# Side-chain swaps in a nanobody against a YlxR domain protein

The target was a YlxR domain-containing protein from Micrococcales, possibly just one domain of it.

Target sequence: MDGGDLRAGPVRTCVGCRRRDSQHLLVRVVRSSASSSRLQVDVRHHLPGRGAWLHPEPQCLHRALSRRAFDRAFRAPVDATDVESWIAQHVPGQHQARDDRQPESGSEH

Starting nanobody, 117 residues: QVQLQESGGGLVQPGGSLRLSCAASGSVSGIGAYGWYRQAPGKQRELVAAINLVLLIYYADSVKGRFTISRDNAKNTVYLQMNSLKPEDTAVYYCTARLPRRGKLYWGQGTQVTVSS

Predicted structure:
């Protein structure tokens, strides 16, 4: 078994780390409406429109943001604020994955 | 470096239940997903269930409604509750864990589950 691949059923590529995974373990990111630049998380994979797939992990999100991967996937400047908030709220065992008051270097802050 | 230790396997009658546990140690704060695989004699290994950081879950069709995967992050442990067991569930069950971004899959040594009348 190749490492790092829990593939079963349909697979998609994470826009953050560029690795393939089962779509059941990914979130789909879509526009909040056809004309909106704001993105939202489509956990049930049922919302219409163009989608990007992302591991719901802070590191994949950070990679996607730093590489402007959502802008490429949606072929337009887009706003991932709600995706960032969703990840911060839903990642278990993470204490405030996003902290706007302390954006300092160093792991202690 | 992640080490995984399974427990809870054994012999059970058809219709019975077992709860598998898998304790993770080492660099466990980075685990992005856990999985349970099984391999019966002479068969290919198959992914039975997987769970990620946000509790999105995959189940193989053959176990849906009978098996439940869960994780306890405080104990760095993943569980597989197996109900309504059938002889075709007989296999060695392997716990797996994956770190984010690196994609490497760590494996436990496996625990035998035997469903037999």
């Amino acid at each position: 078994m190749d490492g790092g691949d829990l593939r079963a059923g349909p697979v998609r590529t994470c826009v953050g780390c560029r690795r393939r995974d089962s779509q059941h373990l990914l979130v789909r990111v879509v526009r909040s409406s056809a004309s909106s630049s704001r993105l939202q998380v489509d956990v049930r994979h049922h919302l219409p429109g163009r989608g990007a797939w992302l591991h719901p992990e802070p590191q994949c999100l950070h990679r996607a943001l730093s590489r402007r991967a959502f802008d490429r996937a949606f072929r337009a400047p887009v706003d991932a604020t709600d995706v960032e908030s969703w990840i911060a709220q839903h990642v278990p065992g993470q204490h405030q994955a996003r902290d706007d008051r302390q954006p300092e270097s160093g792991s202690e802050h | 470096q992640v080490q995984l230790q399974e427990s809870g396997g054994g012999l059970v009658q058809p219709g019975g239940s077992l709860r598998l546990s898998c304790a993770a140690s080492g660099s466990v704060s980075g685990i992005g997903a856990y999985g349970w695989y099984r391999q019966a004699p002479g068969k290919q290994r198959e992914l039975v269930a997987a769970i990620n950081l946000v509790l999105l879950i995959y189940y193989a069709d053959s176990v849906k409604g009978r098996f439940t995967i869960s994780r306890d992050n405080a104990k760095n442990t993943v569980y597989l509750q197996m109900n309504s067991l059938k002889p075709e569930d007989t296999a060695v069950y392997y716990c797996t864990a994956r770190l984010p971004r690196r994609g490497k899959l760590y494996w436990g040594q496996g625990t035998q589950v035997t469903v037999s009348s």

Residues are numbered sequentially along each chain, not by an antibody scheme. Every structure and binding outcome here was computed, and none was measured.

In the starting model, the nanobody's CDR2 loop lay along the target's helical His24 and Leu25 and reached Pro56, Glu57, Trp86, His90 and Val91. CDR3 touched target Gly4, Leu6, Glu57 and Gln59, with its Arg98 forming a salt bridge to Asp21. Framework residues Tyr37 and Leu47 met the target's N-terminal loop. This design was the first lead, and each swap was made in the lead of the moment.

## 1. p.Asn52Asp/p.Tyr58Thr/p.Arg101Met

Binder Asn52 hydrogen-bonded to the target's Leu25 backbone, Tyr58 rested against Ala8 and His24, and Arg101 against Gln59. Versus the current lead, the variant was predicted to bind worse. It had no reliable pose, and no single swap could be blamed.

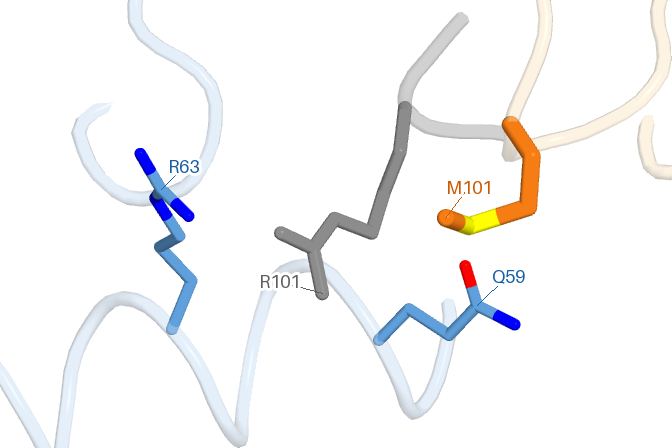
The p.Arg101Met swap overlaid on the earlier pose near target Gln59 and Arg63, with the old side chain gray, the new one orange and target residues blue. Dashes in these pictures mark polar contacts in a single prediction; the description keeps to bonds found in a majority of the models.

## 2. p.Leu105Ile

Leu105 in CDR3 lay against target Gly4 and Leu6. The call was that predicted binding went down. The model could not place this variant confidently. Isoleucine branches closer to the backbone than leucine, which may have spoiled the fit.

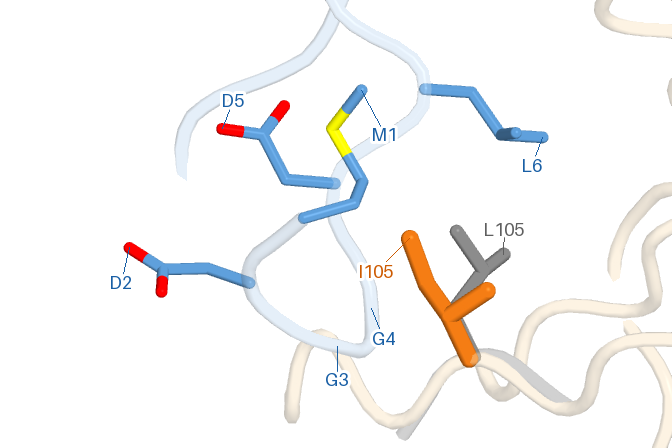
The p.Leu105Ile swap overlaid on the earlier pose beside target Met1 through Leu6.

## 3. p.Arg101Leu

Arg101 in CDR3 leaned on target Gln59. The variant's modelled binding far outperformed the current lead's, and the swap was kept. Leucine nestled against target Cys17, Gln59, Cys60 and Arg63, although binder Tyr37 lost its hydrogen bond to the Asp5 backbone. A compact hydrophobic group probably suited this patch better than a positive charge near Arg63.

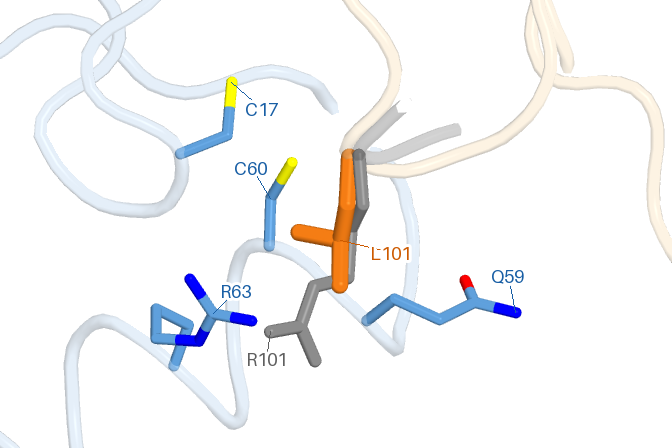
The p.Arg101Leu swap with target Cys17, Gln59, Cys60 and Arg63.

## 4. p.Leu56Tyr

Leu56 in CDR2 only grazed target His24 through Val27, and Val43. The swap was a large predicted loss for binding. No dependable pose emerged, perhaps because a rigid aromatic ring needed more room than the site offered.

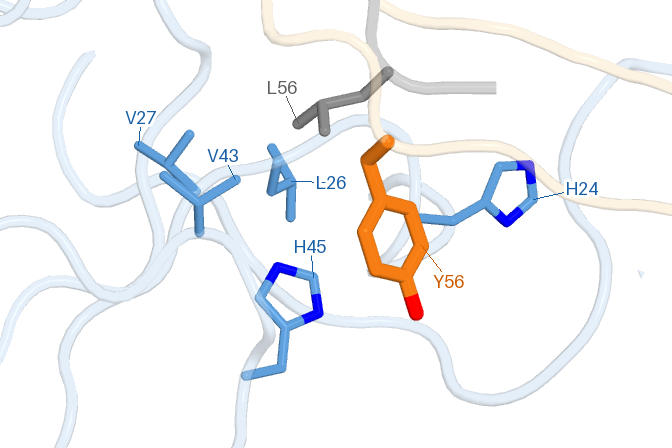
The p.Leu56Tyr swap near target His24, Leu26, Val27, Val43 and His45.

## 5. p.Asn52Phe

Asn52 in CDR2 made a hydrogen bond to the backbone of target Leu25. Against the current lead, the variant was expected to bind far worse. Its placement was uncertain. Phenylalanine's ring cannot make that bond and adds considerable bulk, and either could have mattered.

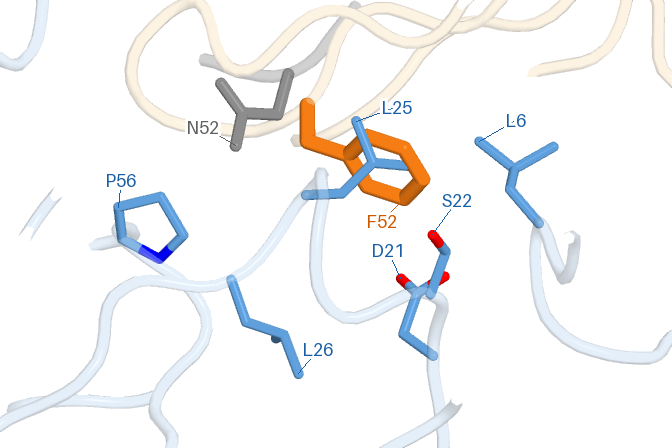
The p.Asn52Phe swap overlaid on the earlier pose near target Asp21, Ser22, Leu25 and Leu26.

## 6. p.Thr96Ile

Thr96 in CDR3 brushed target Leu6. Predicted binding came out about flat, so the lead stood. Isoleucine and binder Arg98 both settled against Leu6, but Arg98 lost its contact with target His55 and its salt bridge to Glu57, while binder Leu53 left Val91. Gains and losses plausibly cancelled.

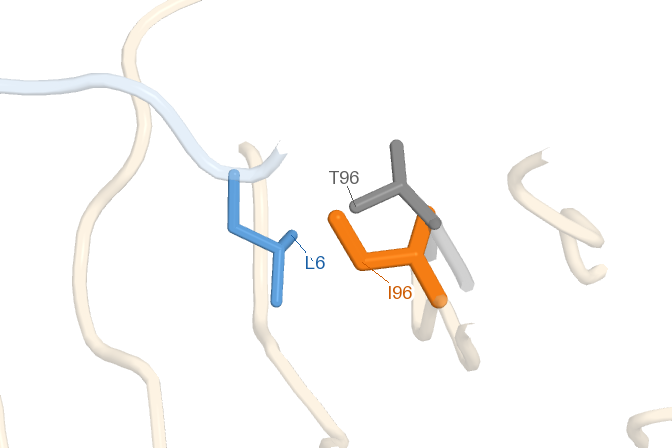
The p.Thr96Ile swap beside target Leu6.

## 7. p.Tyr58Asp

Tyr58 in CDR2 rested on target Ala8 and His24. The variant's computed binding fell far short of the current lead's. No trustworthy pose was found, suggesting that this lead relied on the ring's packing.

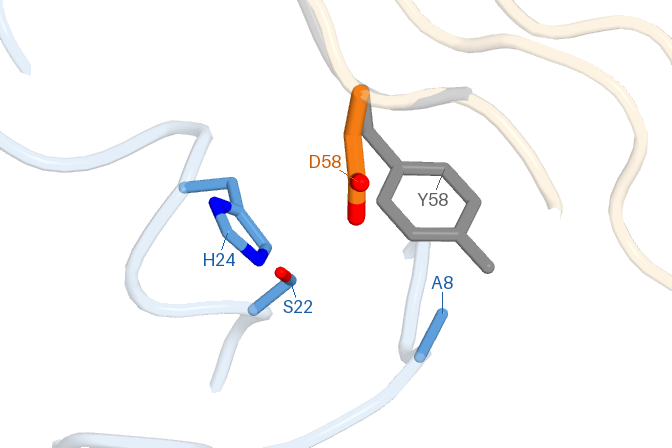
The p.Tyr58Asp swap overlaid on the earlier pose near target Ala8, Ser22 and His24.

## 8. p.Ala33Ile

Ala33 in CDR1 hardly reached target Leu6. The swap was a predicted gain for binding and was carried forward. Isoleucine met target Leu25 and the pose shifted, bringing binder Pro100 against Glu57 while Arg98 let go of His55 and Glu57. The larger hydrophobic side chain likely filled space beside Leu25 that alanine left empty.

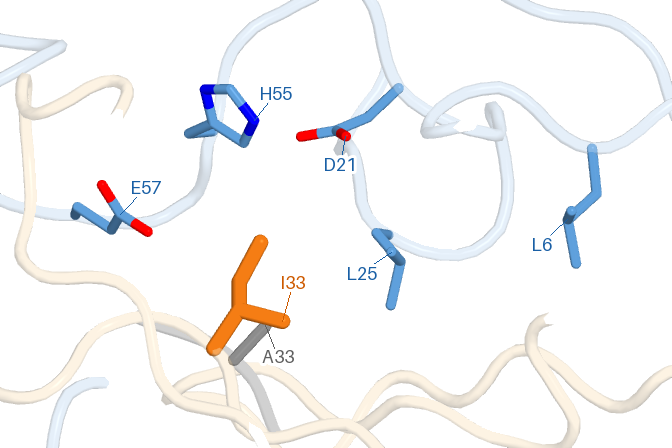
The p.Ala33Ile swap with target Leu6, Asp21, Leu25, His55 and Glu57.

## 9. p.Leu101Gln

Binder Leu101 sat against target Cys17, Gln59, Cys60 and Arg63. Compared with the current lead, the variant was predicted to bind worse. Glutamine retained only the Gln59 contact, suggesting that a polar side chain of similar size could not replace leucine's hydrophobic packing.

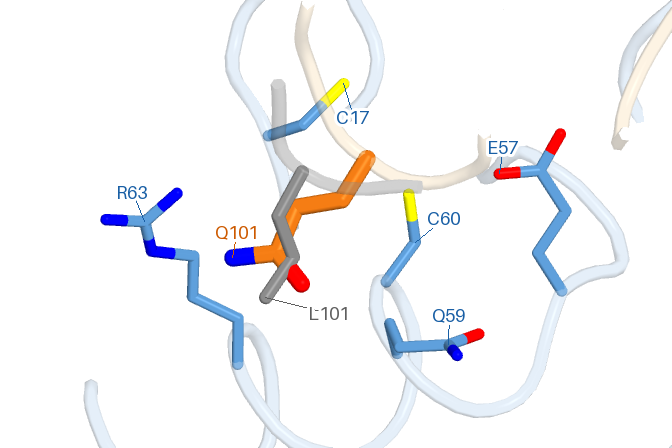
The p.Leu101Gln swap with target Cys17, Glu57, Gln59, Cys60 and Arg63.

## 10. p.Leu53His

Leu53 in CDR2 lay against target Glu57 and Val91. Here the call was a steep drop in predicted binding. Histidine touched the same residues, so the contacts did not explain the result. Its polar ring may have been a poorer partner for valine.

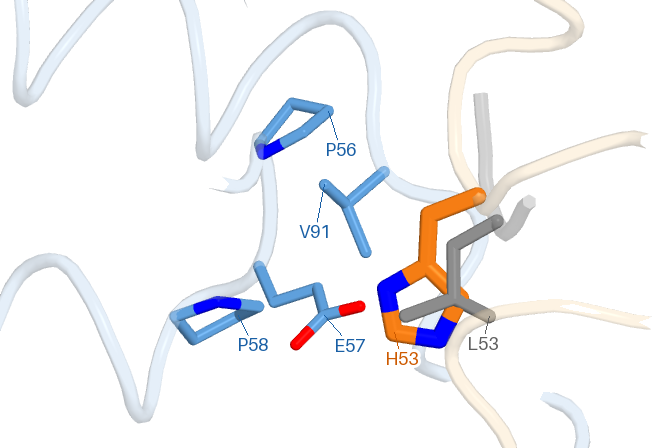
The p.Leu53His swap with target Pro56, Glu57, Pro58 and Val91.

## 11. p.Leu56Gln

Binder Leu56 still skimmed target His24 through Val27, and Val43. The variant's modelled binding roughly paralleled the current lead's, and the swap was not kept. Glutamine added a hydrogen bond to the target's Leu26 backbone, perhaps just repaying the cost of shedding water. Taken with variant 4, this suggested that the site tolerated polarity more readily than bulk.

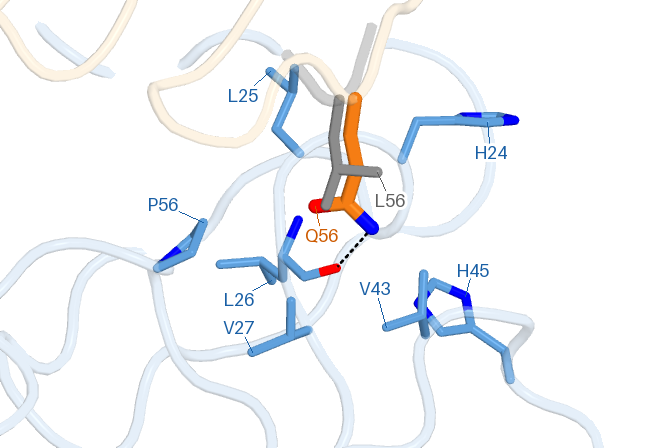
The p.Leu56Gln swap near target His24, Leu25, Leu26, Val27 and Val43.

## 12. p.Tyr58Asp

Binder Tyr58 now contacted target Leu25 as well as Ala8 and His24. The swap was a computed gain for binding and joined the lead. Aspartate hydrogen-bonded to target Ser22 and stayed against His24 and Leu25, while binder Leu47 lost Leu6.

The same swap had fared far worse in variant 7, and the two backgrounds differed only by p.Ala33Ile. Ile33 may have steadied the shifted pose enough to make the ring dispensable and put Ser22 within reach.

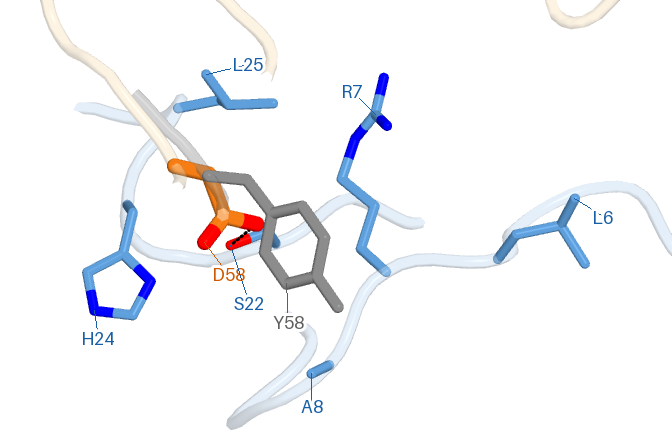
The p.Tyr58Asp swap near target Arg7, Ala8, Ser22, His24 and Leu25.

## 13. p.Ala50Val

Ala50 in CDR2 touched target Leu25. Versus the current lead, the variant was expected to bind more weakly. Valine kept that contact, but binder Ile33 and Asp58 both lost Leu25, and Asn52 lost Pro56. The extra bulk probably held its neighbours away from the target.

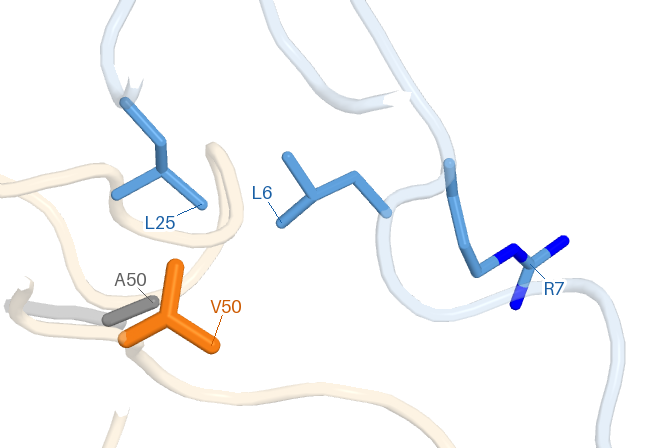
The p.Ala50Val swap with target Leu6, Arg7 and Leu25.

## 14. p.Gly103Lys

Gly103 in CDR3 made glancing contact with target Arg19. Predicted binding went sharply down. The nanobody adopted a different pose, with lysine just brushing target Arg7. The loop may have needed glycine's flexibility, or the positive charge may have been unwelcome near the target's arginines.

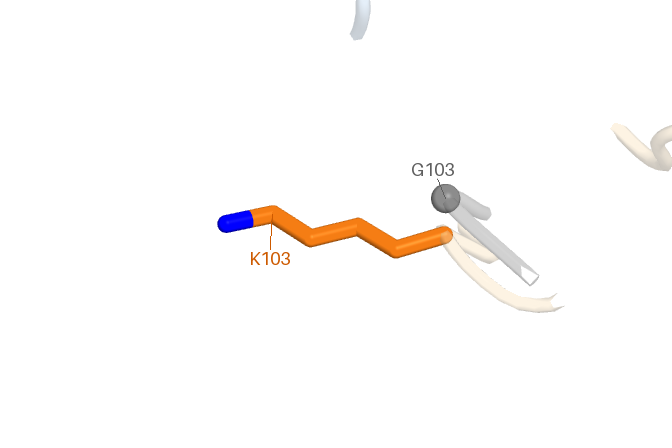
The p.Gly103Lys swap with the old binder overlaid on the new pose, and no target residue close enough to draw.

## 15. p.Leu101Arg

This swap restored the original residue where binder Leu101 contacted target Cys17, Gln59, Cys60 and Arg63. The variant's predicted binding underperformed the current lead's. Arginine only grazed target Arg19 and Arg63, and the pose shifted, parting binder Ile33 from Leu25 and Asn52 from Pro56. Lost packing and charge repulsion were likely causes, consistent with variants 3 and 9.

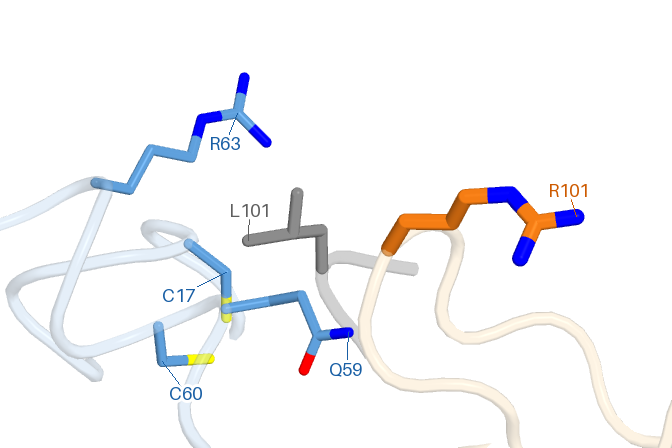
The p.Leu101Arg swap with target Cys17, Gln59, Cys60 and Arg63.

## 16. p.Gly32Lys/p.Arg98Ser/p.Gly103Asn

Binder Gly32 and Gly103 lightly touched target Glu57 and Arg19, respectively. Arg98 formed a salt bridge with target Asp21 but also sat near the like-charged Arg7. Together the swaps were a large modelled loss for binding, with no credible pose. Removing the salt bridge or either glycine could have been responsible.

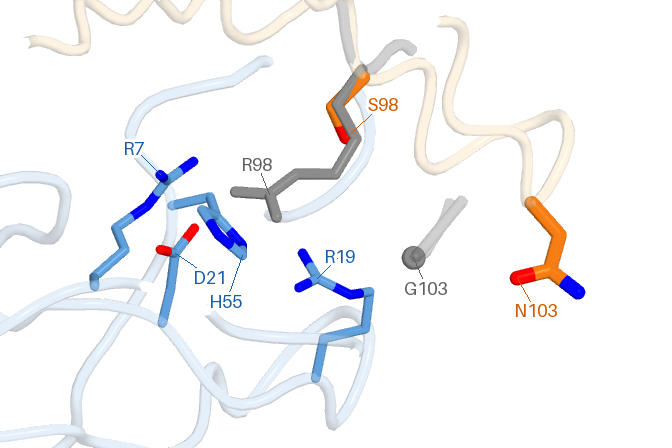
The p.Arg98Ser/p.Gly103Asn swaps overlaid on the earlier pose near target Arg7, Arg19, Asp21 and His55.

## 17. p.Ile57Thr/p.Pro100Ser/p.Arg102Ser

Binder Ile57 skimmed target His24 and Leu25, Pro100 rested on Glu57 and Gln59, and Arg102 brushed Arg19. Relative to the current lead, the variant was predicted to bind better, and all three swaps were kept. Ser100 hydrogen-bonded to target Glu57 while staying against Gln59, the Ser102 backbone hydrogen-bonded to Arg19, and Thr57 remained peripheral. The new bonds and the removal of a positive charge near Arg19 may have helped, but no swap was tested alone.

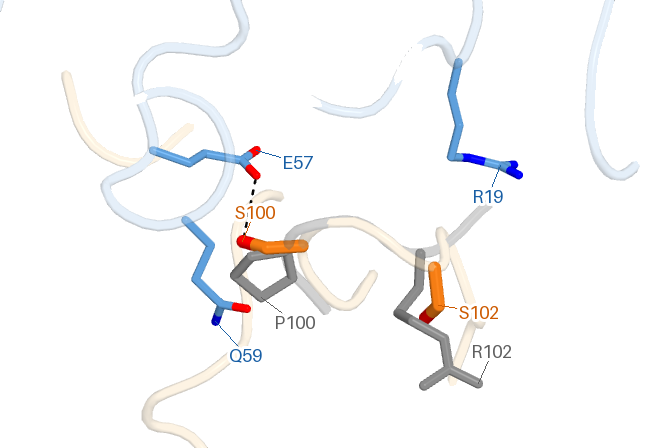
The p.Pro100Ser/p.Arg102Ser swaps with target Arg19, Glu57 and Gln59.

## 18. p.Asp58Trp

Binder Asp58 by now formed a salt bridge with target Arg7, besides bonding to Ser22 and touching His24 and Leu25. The call was that predicted binding stayed about level, leaving the lead unchanged. Tryptophan covered target Leu6, Ser22, His24 and Leu25. Binder Ile33 and Tyr37 picked up target Met1, while Leu47 lost Arg7. Broader packing apparently made up for the lost polar bonds.

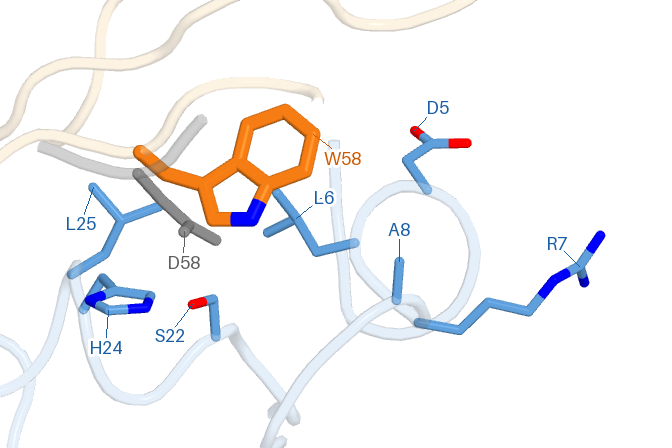
The p.Asp58Trp swap near target Leu6, Arg7, Ser22, His24 and Leu25.

## The best design and what this target wants

Variant 17 was the best overall, carrying p.Ala33Ile/p.Ile57Thr/p.Tyr58Asp/p.Pro100Ser/p.Arg101Leu/p.Arg102Ser. Its interface was confidently modelled, and it was predicted to bind far better than the starting nanobody.

Final sequence: QVQLQESGGGLVQPGGSLRLSCAASGSVSGIGIYGWYRQAPGKQRELVAAINLVLLTDYADSVKGRFTISRDNAKNTVYLQMNSLKPEDTAVYYCTARLSLSGKLYWGQGTQVTVSS

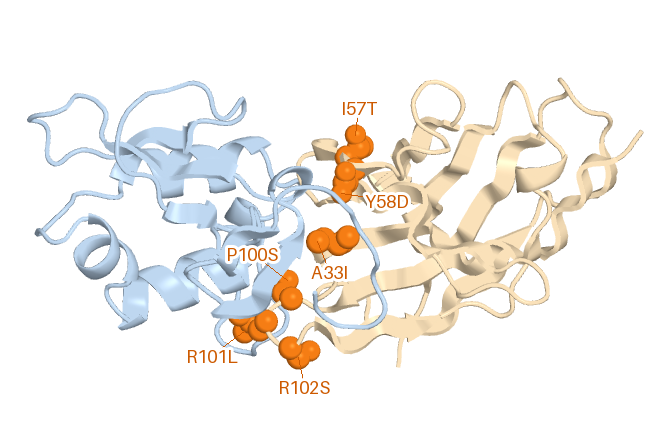
The whole final complex, with the target pale blue, the binder pale orange and side chains that differ from the start shown as orange spheres.

The predictions favored hydrophobic packing at two main sites. Binder Leu101 fitted the patch of target Cys17, Gln59, Cys60 and Arg63, where arginine and glutamine did worse. Around target Leu25, the preferred arrangement was isoleucine at binder position 33, a small alanine at 50, and Asn52 bonding to the target backbone. Nearby, binder Leu53 covered target Glu57 and Val91, while the untested Val54 lay against Pro56, Trp86, His90 and Val91.

Polar contacts surrounded these sites. Binder Arg98 paired with target Asp5 and Asp21, and Ser100 and the Ser102 backbone bonded to Glu57 and Arg19, though their individual worth was not isolated. Binder position 58 accepted either aspartate, facing target Arg7 and Ser22, or a broadly packing tryptophan, but aspartate helped only with Ile33 present.

On the binder, the predictions argued against aromatic rings at 52, 53 and 56, extra bulk at 50, isoleucine in place of Leu105, and positive charges at 101 or 103, near the target's arginines.